# Fitting an antibody to a bacterial pleckstrin homology domain

This site on a bacterial pleckstrin homology domain poses a mixed chemical problem. Valines and a leucine offer greasy surface, but they sit among arginines, a glutamate and exposed backbone. A binder has to cover the nonpolar parts while compensating any polar groups it pulls away from water.

The target sequence: MEAAQIAEWMFIEEVPIPEDVMALLVPGEQAVVAFKTFRDSAIFTTKRLIMRDAQGLRGKKVEVYSLPYSSINMWSTENAGTLDFNAEIELWTRAGKIKVKIGRGLDVRRIDSLIAHSVLGG

The starting antibody Fv: VH: QVQLVQSGAEVKKPGASVKVSCKASGYFLLYYPMNWMRQAPGQGLEWMGWIDPLMGESTYADKFQGRVTFTLDTSISTAYMELSRLRSDDTAVYYCARAFFASRSAYLDYWGQGTLVTVSS VL: DVVMTQSPLSLPVTLGQPASISCRSSQSLLLSNGKNSLHWYLQKPGQSPQLLIYLASNRDSGVPDRFSGSGSGTDFTLKISRVEAEDVGVYYCMQSFTSLYTFGQGTKLEIK

Predicted starting complex, target first:
Amino acid sequence: MEAAQIAEWMFIEEVPIPEDVMALLVPGEQAVVAFKTFRDSAIFTTKRLIMRDAQGLRGKKVEVYSLPYSSINMWSTENAGTLDFNAEIELWTRAGKIKVKIGRGLDVRRIDSLIAHSVLGG
Amino acid sequence: QVQLVQSGAEVKKPGASVKVSCKASGYFLLYYPMNWMRQAPGQGLEWMGWIDPLMGESTYADKFQGRVTFTLDTSISTAYMELSRLRSDDTAVYYCARAFFASRSAYLDYWGQGTLVTVSS
Amino acid sequence: DVVMTQSPLSLPVTLGQPASISCRSSQSLLLSNGKNSLHWYLQKPGQSPQLLIYLASNRDSGVPDRFSGSGSGTDFTLKISRVEAEDVGVYYCMQSFTSLYTFGQGTKLEIK
Repeated sequence: MEAAQIAEWMFIEEVPIPEDVMALLVPGEQAVVAFKTFRDSAIFTTKRLIMRDAQGLRGKKVEVYSLPYSSINMWSTENAGTLDFNAEIELWTRAGKIKVKIGRGLDVRRIDSLIAHSVLGG
Repeated sequence: QVQLVQSGAEVKKPGASVKVSCKASGYFLLYYPMNWMRQAPGQGLEWMGWIDPLMGESTYADKFQGRVTFTLDTSISTAYMELSRLRSDDTAVYYCARAFFASRSAYLDYWGQGTLVTVSS
Repeated sequence: DVVMTQSPLSLPVTLGQPASISCRSSQSLLLSNGKNSLHWYLQKPGQSPQLLIYLASNRDSGVPDRFSGSGSGTDFTLKISRVEAEDVGVYYCMQSFTSLYTFGQGTKLEIK
């Protein structure tokens, strides 16, 4: 039985961490890396994945989602073989499945390792 | 405010080893590969290699293969470069620099202040 | 290894005049995504190198707009539209197309 997909995001390229993200962080939390997405950005921190979703008048109403790493029960990385496809990562959370498509400019192995270190390391 | 602070100048005799430290602050060391360069007096920049702690990999320039080792201690946010069997032509300023990845390319966006290593008999 | 060749190696320039530095690679630095894996650094006297231009044409944050980069494949150019006194130093191109990064020899820019 497959968990219901509740979101789909695409990481396009690595970008500098947005400065306004720093105001969202709690004491002891550090921003690690940020990715451009079609809807704005995604930021890995030492505690959570922050997803920023701009809509309406070009970001005047920005929604910010936080996915604590402790809420990830399982994740998978789709093996694209030798074909040059966008790779996919799926995150299984208590609320459902989140699909993350990985743009061809990014190394899915690095993102998988980042998730592993985030979920398992700490 | 990313910052890389290197250890102080060293004077060594030929045949010795040197270990240069590079302490990172303002970012999470694990994600970003650390690169090492050197610059002999009056000479250009020379890339020595990098260490990628996230992937557990290191790459060394052919010239330094077998004489240089990169390590790091993420608990104190510090990278190390050790160069062994020093010769007088290893006299140089040694730099650490953080790699930033964009569009499948790496570039060195923050550099340490440099560490002078002098090798003389 | 990819060989990076800069010209000129010494560049005396009058204040307020333009300057142009060439960088050639022994192989194409053009990635499959259309970007070039070629970057420019400036080392001012007595300082560490600093990033100027990344991916051939993008200025790093805080770099004045009188600096511009261009080129593709094997031939790249860094231009300064009007040289100022603080632009003195040695300019390096670097390729990161391969896993073994290489720098050009450097171009020393001086005010004459």

All structures and binding outcomes here are computed by a model, and none is measured in an assay.

HC and LC denote the binder's heavy and light chains, numbered sequentially rather than by an antibody scheme. Every substitution is in HC, and residues without a chain label belong to the target. A script picks the substitutions, and each mutant is compared with the parent sequence, the best design so far.

## The HC loops around the target helix

HC Met55, in CDR-H2, lies against Arg109 and Arg110 on the target helix, while HC Phe100, in CDR-H3, touches Glu14. What does M55W+F100E do to binding?

Prediction: It weakens binding greatly. The model finds no reliable pose. Tryptophan may be too bulky, and the new glutamate may repel Glu14.

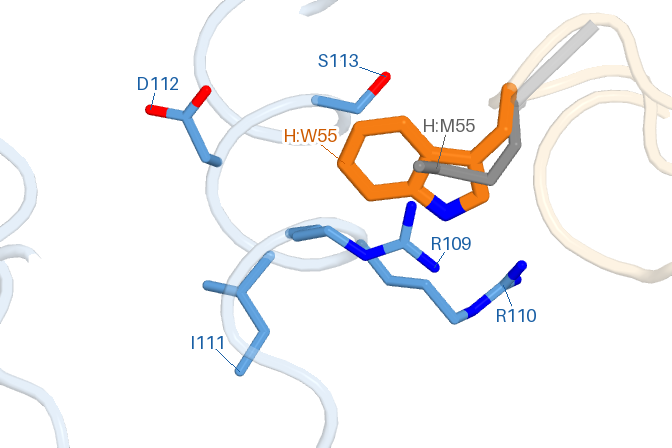
HC M55W overlaid on the parent pose near Arg109 and Arg110, with the old side chain gray, the new one orange and target residues blue. Each close-up shows one of several predicted models, with close polar atoms joined by dashes; the text counts only contacts that most of the models share.

HC Leu54 nestles against Arg110, Ser113, Leu114 and His117, whereas HC Glu57 makes no lasting contact. Is L54Y+E57M tolerated without loss of affinity?

Prediction: No, much affinity is lost. No convincing complex emerges, perhaps because tyrosine crowds the helix where leucine fits.

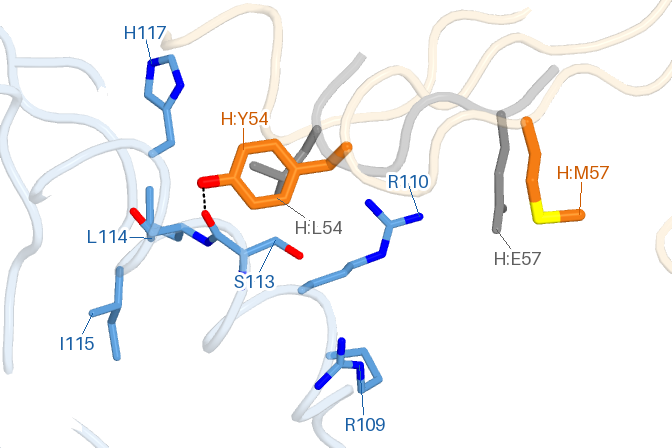
HC L54Y+E57M beside Arg109, Arg110, Ser113 and His117.

HC Tyr27, in CDR-H1, grazes Gln30, and HC Asp52 forms a salt bridge with Arg110. How does Y27S+D52A rate as a modification?

Prediction: Very harmful, most likely. The binder's placement becomes uncertain. Losing the charge could matter, as could losing side chains that support the loops.

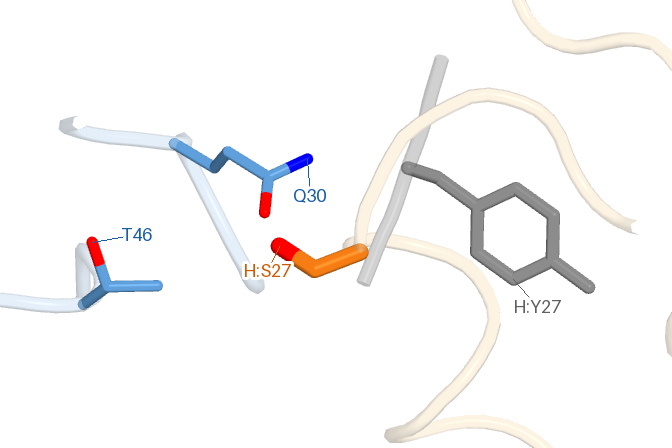
HC Y27S overlaid on the parent pose near Gln30 and Thr46.

HC Leu30 and HC Leu54 both touch His117, and the latter's backbone hydrogen-bonds to Ser113. Would L30I+L54F bind any differently from the parent sequence?

Prediction: Yes, far more weakly. Both replacements are hydrophobic, yet no dependable pose results, which suggests that shape matters here too.

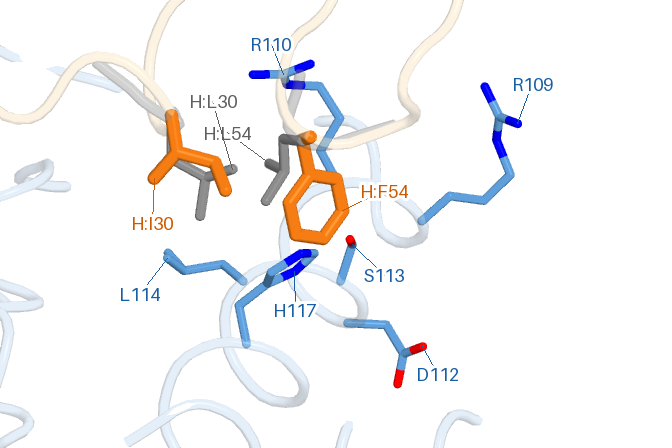
HC L30I+L54F overlaid on the parent pose near Ser113, Leu114 and His117.

HC Met55 rests on the two helix arginines, and HC Phe100 on Glu14. Does M55Q+F100L retain, exceed or fall short of the parent sequence's binding?

Prediction: It falls far short. The model cannot settle on a complex. Glutamine may cover the arginines' carbon stems poorly, and leucine lacks phenylalanine's flat face.

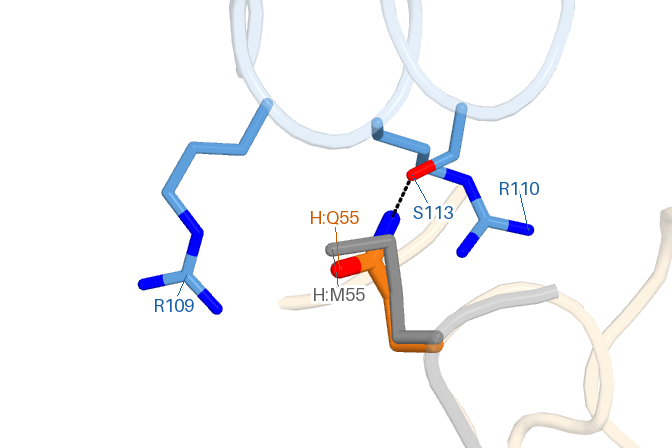
HC M55Q beside Arg109, Arg110 and Ser113.

HC Asp52 pairs with Arg110, and HC Leu54 lies along the same helix. Does binding drop with D52L+L54Q?

Prediction: Yes, it drops steeply. There is no trustworthy pose to inspect, but making a charged position greasy and a greasy one polar plausibly mismatches the loop and helix.

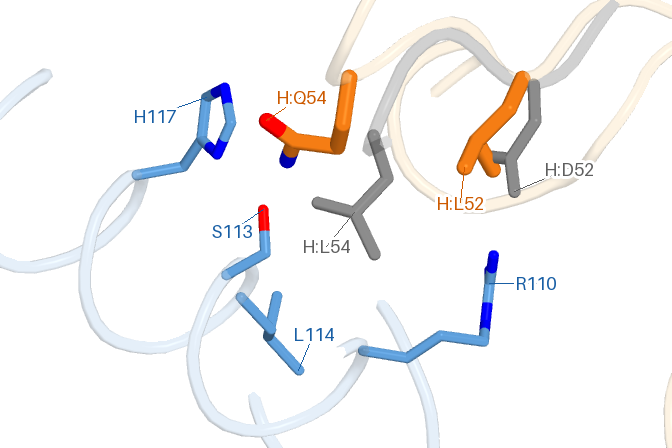
HC D52L+L54Q overlaid on the parent pose near Arg110, Ser113 and Leu114.

## CDR-H1 and its neighbors, from Val32 to His117

HC Phe28 touches Val32 and Thr46, while HC Leu30 meets His117. What does F28H+L30F do to binding?

Prediction: It strengthens binding, and this mutant becomes the parent sequence. HC His28 lies against Gln30 and Val32, and HC Phe30 against His117. Farther away, HC Arg104 gains hydrogen bonds to the backbone of target Arg104 and Leu106, while HC Leu54 loses its Arg110 contact and Ser113 bond. Histidine may suit the partly polar edge, and phenylalanine may offer His117 a broader face, but their effects cannot be separated.

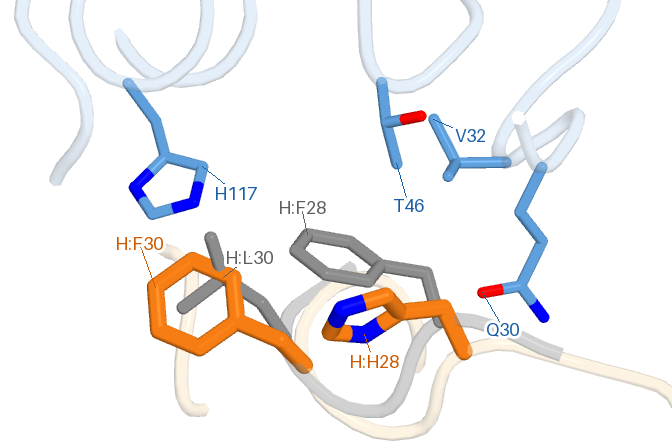
HC F28H+L30F with Gln30, Val32, Thr46 and His117.

HC Phe30 meets His117, HC Tyr31 covers Val32, Val33 and Leu114, and HC Phe101 leans on Arg110. Is F30S+Y31S+F101Y tolerated without loss of affinity?

Prediction: No, affinity falls sharply. The model no longer places the binder reliably. Two small serines probably leave bare the surface that the rings cover.

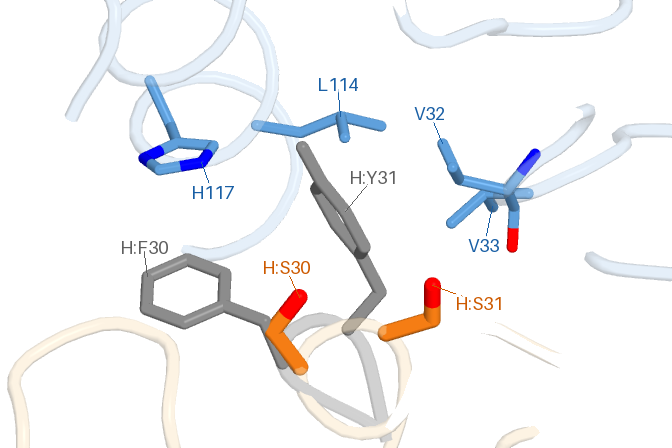
HC F30S+Y31S overlaid on the parent pose near Val32, Val33, Leu114 and His117.

HC His28 touches Gln30 and Val32, and HC Tyr32 hydrogen-bonds to the Val32 backbone. How does H28I+Y32W rate?

Prediction: Harmful, most likely. HC Trp32 keeps the backbone bond and HC Leu54 regains Arg110, but HC Ile28 reaches only Gln30 and HC Tyr31 loses Val33. The loop seems to sit less snugly on the valines.

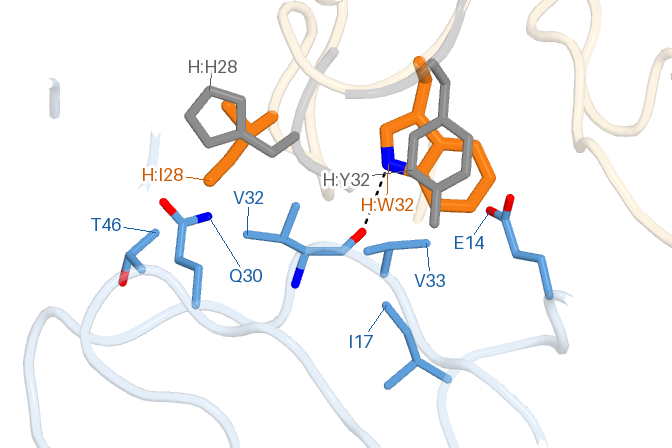
HC H28I+Y32W with Gln30, Val32 and Val33.

HC Tyr32 bonds to the target backbone, while HC Phe100 now spans Glu14, Val15 and Pro16. Would Y32K+F100Y bind any differently from the parent sequence?

Prediction: Yes, more weakly. HC Lys32 forms a salt bridge with Glu14, and HC Tyr100 touches Glu14 and hydrogen-bonds to the Val15 backbone. However, the Val32 backbone bond disappears, HC His28 loses Val32 and HC Tyr31 loses Val33. The new polar links apparently do not repay those losses.

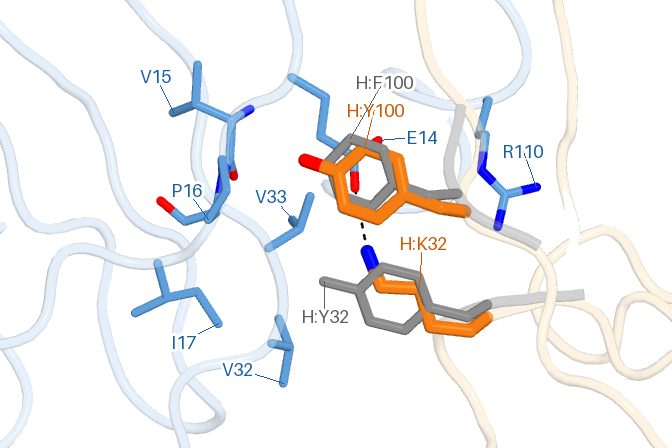
HC Y32K+F100Y with Glu14, Val15, Pro16 and Val32.

HC Leu54 contacts Ser113 and His117, and HC Phe100 covers Glu14 through Pro16. Does L54Y+F100W retain, exceed or fall short of the parent sequence's binding?

Prediction: It falls short by a wide margin. No credible pose appears. Both side chains grow, so crowding at either site is plausible.

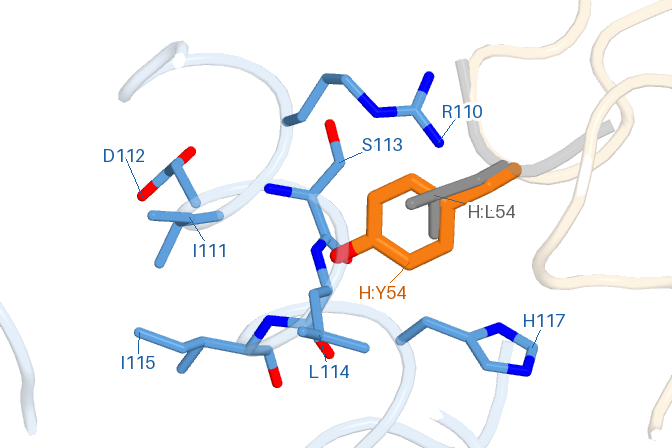
HC L54Y overlaid on the parent pose near Ser113, Leu114 and His117.

HC Tyr31 and HC Tyr32 hold the strand around Val32, while HC Phe100 covers Glu14 through Pro16. Does binding drop with Y31S+Y32I+F100Y?

Prediction: Yes, it drops heavily. The docking is uncertain, possibly because serine gives up the ring's packing and isoleucine's side chain cannot donate a hydrogen bond.

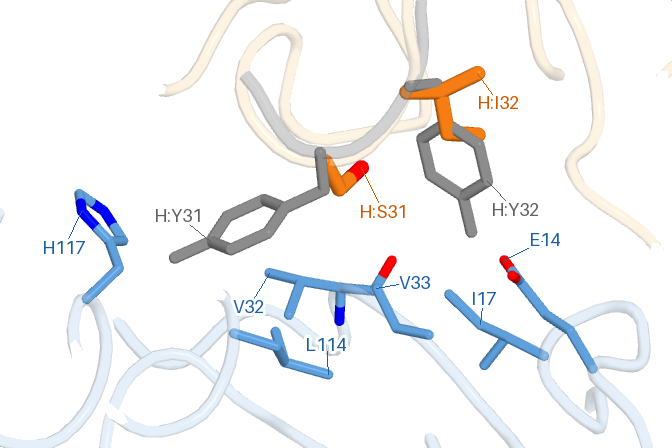
HC Y31S+Y32I overlaid on the parent pose near Val32, Val33 and Leu114.

## CDR-H3 and the surface around Glu14 and Arg110

HC Phe30 rests against His117, and HC Phe100 against Glu14, Val15 and Pro16. What does F30R+F100Y do to binding?

Prediction: It weakens binding severely, leaving no well-defined pose. Since Y32K+F100Y still docks in the model, suspicion falls on the charged arginine beside His117, though no mutant tests it alone.

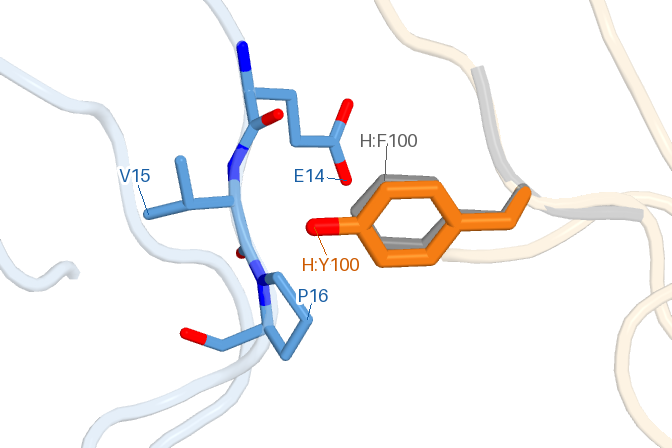
HC F100Y overlaid on the parent pose near Glu14, Val15 and Pro16.

HC Phe101 leans on Arg110, and HC Ala102 has no consistent partner. Is F101N+A102S tolerated without loss of affinity?

Prediction: Yes, and affinity even improves, so both substitutions join the parent sequence. HC Asn101 only brushes Glu14 and Arg110, and HC Ser102 skims Glu13 and Glu14. HC Leu54 regains Arg110, while HC Arg104 loses a hydrogen bond to the backbone of target Arg104. These contacts do not explain the gain, although small polar residues may suit such charged surroundings.

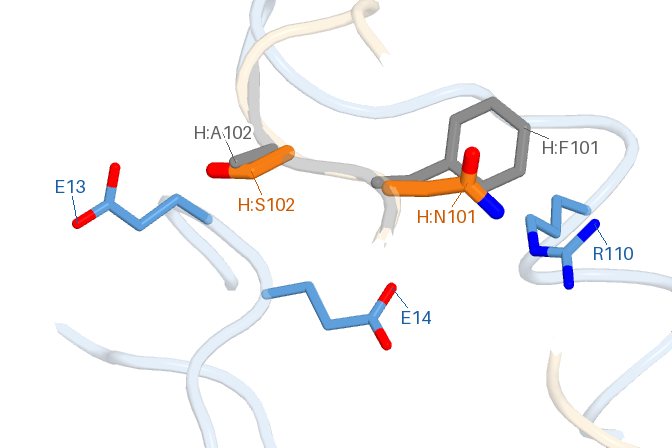
HC F101N+A102S with Glu13, Glu14 and Arg110.

HC Pro53 and HC Ser58, in CDR-H2, make no lasting target contact, and HC Asn101 just reaches Glu14 and Arg110. How does P53K+S58T+N101Q rate?

Prediction: Beneficial, most likely, and all three carry forward. HC Gln101 lies against Arg110 and hydrogen-bonds to it, while the HC Asp52 salt bridge disappears. Glutamine's extra carbon may bring its amide within reach. HC Lys53 and HC Thr58 find no steady partner but could contribute through loop shape.

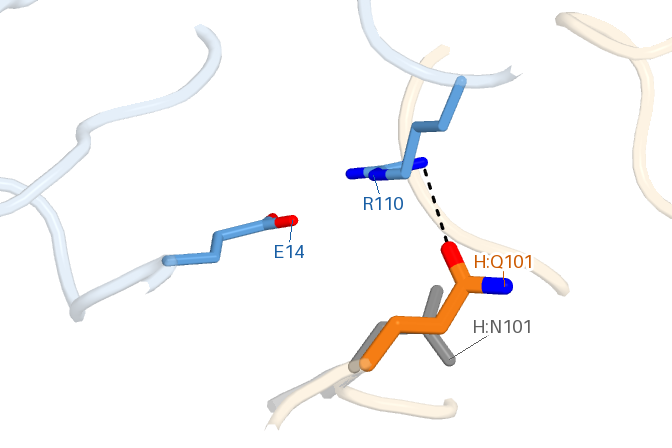
HC N101Q with Glu14 and Arg110.

HC Phe100 covers Glu14 through Pro16. In the current parent sequence, HC Arg104 hydrogen-bonds to the backbone of target Arg104, Gly105 and Leu106. Would F100K+R104Y bind any differently?

Prediction: Yes, far more weakly. HC Lys100 touches only Glu14, and HC Tyr104 has no stable contact. At Arg110, the HC Asp52 salt bridge returns and HC Pro33 makes contact, but the HC Gln101 hydrogen bond goes. Releasing the target loop and shrinking the packed surface probably both cost binding.

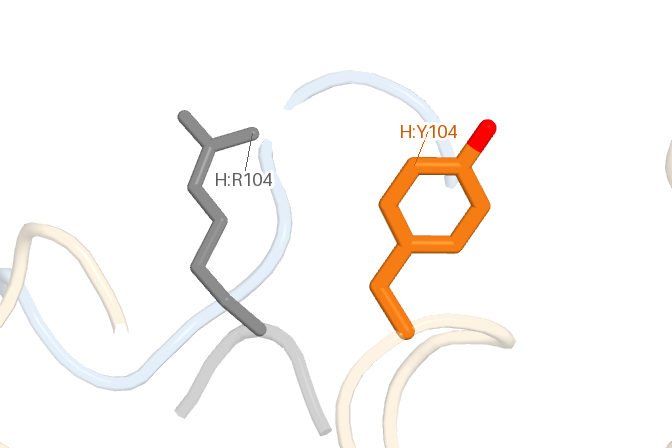
HC R104Y, with the parent binder overlaid on the new pose and no target residue close enough to draw.

## The patch around Leu114

HC Tyr31 now contacts Val32, Val33, Leu114 and His117, with hydrogen bonds to His117 and, through its own backbone, Arg110. HC Leu54 meets Ser113, Leu114 and His117. Does Y31L+L54Q retain, exceed or fall short of the parent sequence's binding?

Prediction: It falls far short, with no reliable placement. Leucine cannot reproduce tyrosine's ring or hydroxyl, and glutamine probably suits the Leu114 surface poorly.

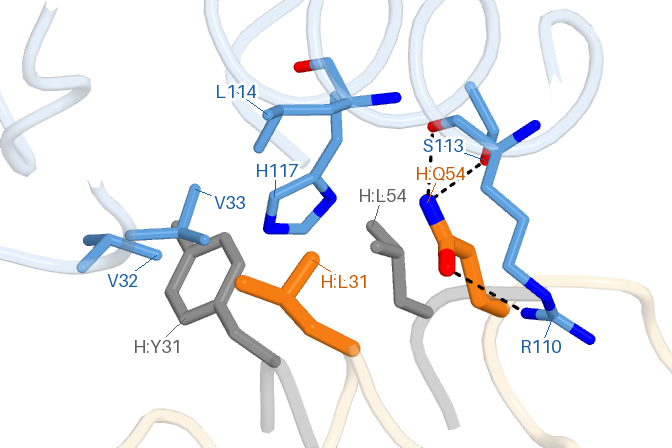
HC Y31L+L54Q with Val32, Val33, Leu114 and His117.

## What this target wants

The best design carries HC F28H+L30F+P53K+S58T+F101Q+A102S, with LC unchanged. It is predicted to bind far better than the start, through a confidently modelled interface.

Its sequence: VH: QVQLVQSGAEVKKPGASVKVSCKASGYHLFYYPMNWMRQAPGQGLEWMGWIDKLMGETTYADKFQGRVTFTLDTSISTAYMELSRLRSDDTAVYYCARAFQSSRSAYLDYWGQGTLVTVSS VL: DVVMTQSPLSLPVTLGQPASISCRSSQSLLLSNGKNSLHWYLQKPGQSPQLLIYLASNRDSGVPDRFSGSGSGTDFTLKISRVEAEDVGVYYCMQSFTSLYTFGQGTKLEIK

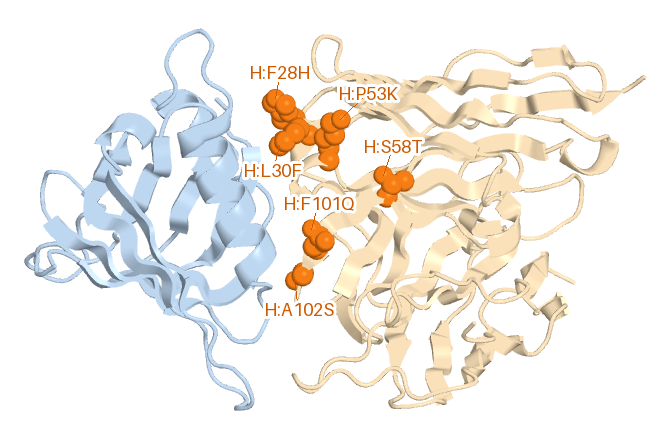
The final complex, with the target pale blue, the binder pale orange and side chains that differ from the start as orange spheres.

The predictions favor a hydrophobic center in which HC Phe30, HC Tyr31 and HC Leu54 together cover Val32, Val33, Leu114 and His117. Around it, they favor HC His28 beside Gln30, HC Met55 along the helix arginines, and the plain aromatic ring of HC Phe100 over Glu14 through Pro16.

They also favor well-placed polar groups: HC Tyr32 bonding to the Val32 backbone, HC Arg104 to the backbone around Gly105, and HC Gln101 to Arg110. HC Glu57 pairs with Arg109 in the final model. A salt bridge alone is a poor guide, however, since predicted binding improves in one mutant that loses one and declines in others that gain one.

The predictions argue against aromatic residues or glutamine at HC position 54, serine or arginine at HC position 30, and replacing HC Tyr31, HC Tyr32, HC Met55, HC Phe100 or HC Arg104. Mutants that replace HC Asp52 also fare badly, even though its salt bridge appears dispensable. Because every mutant combines substitutions, each of these preferences remains an inference.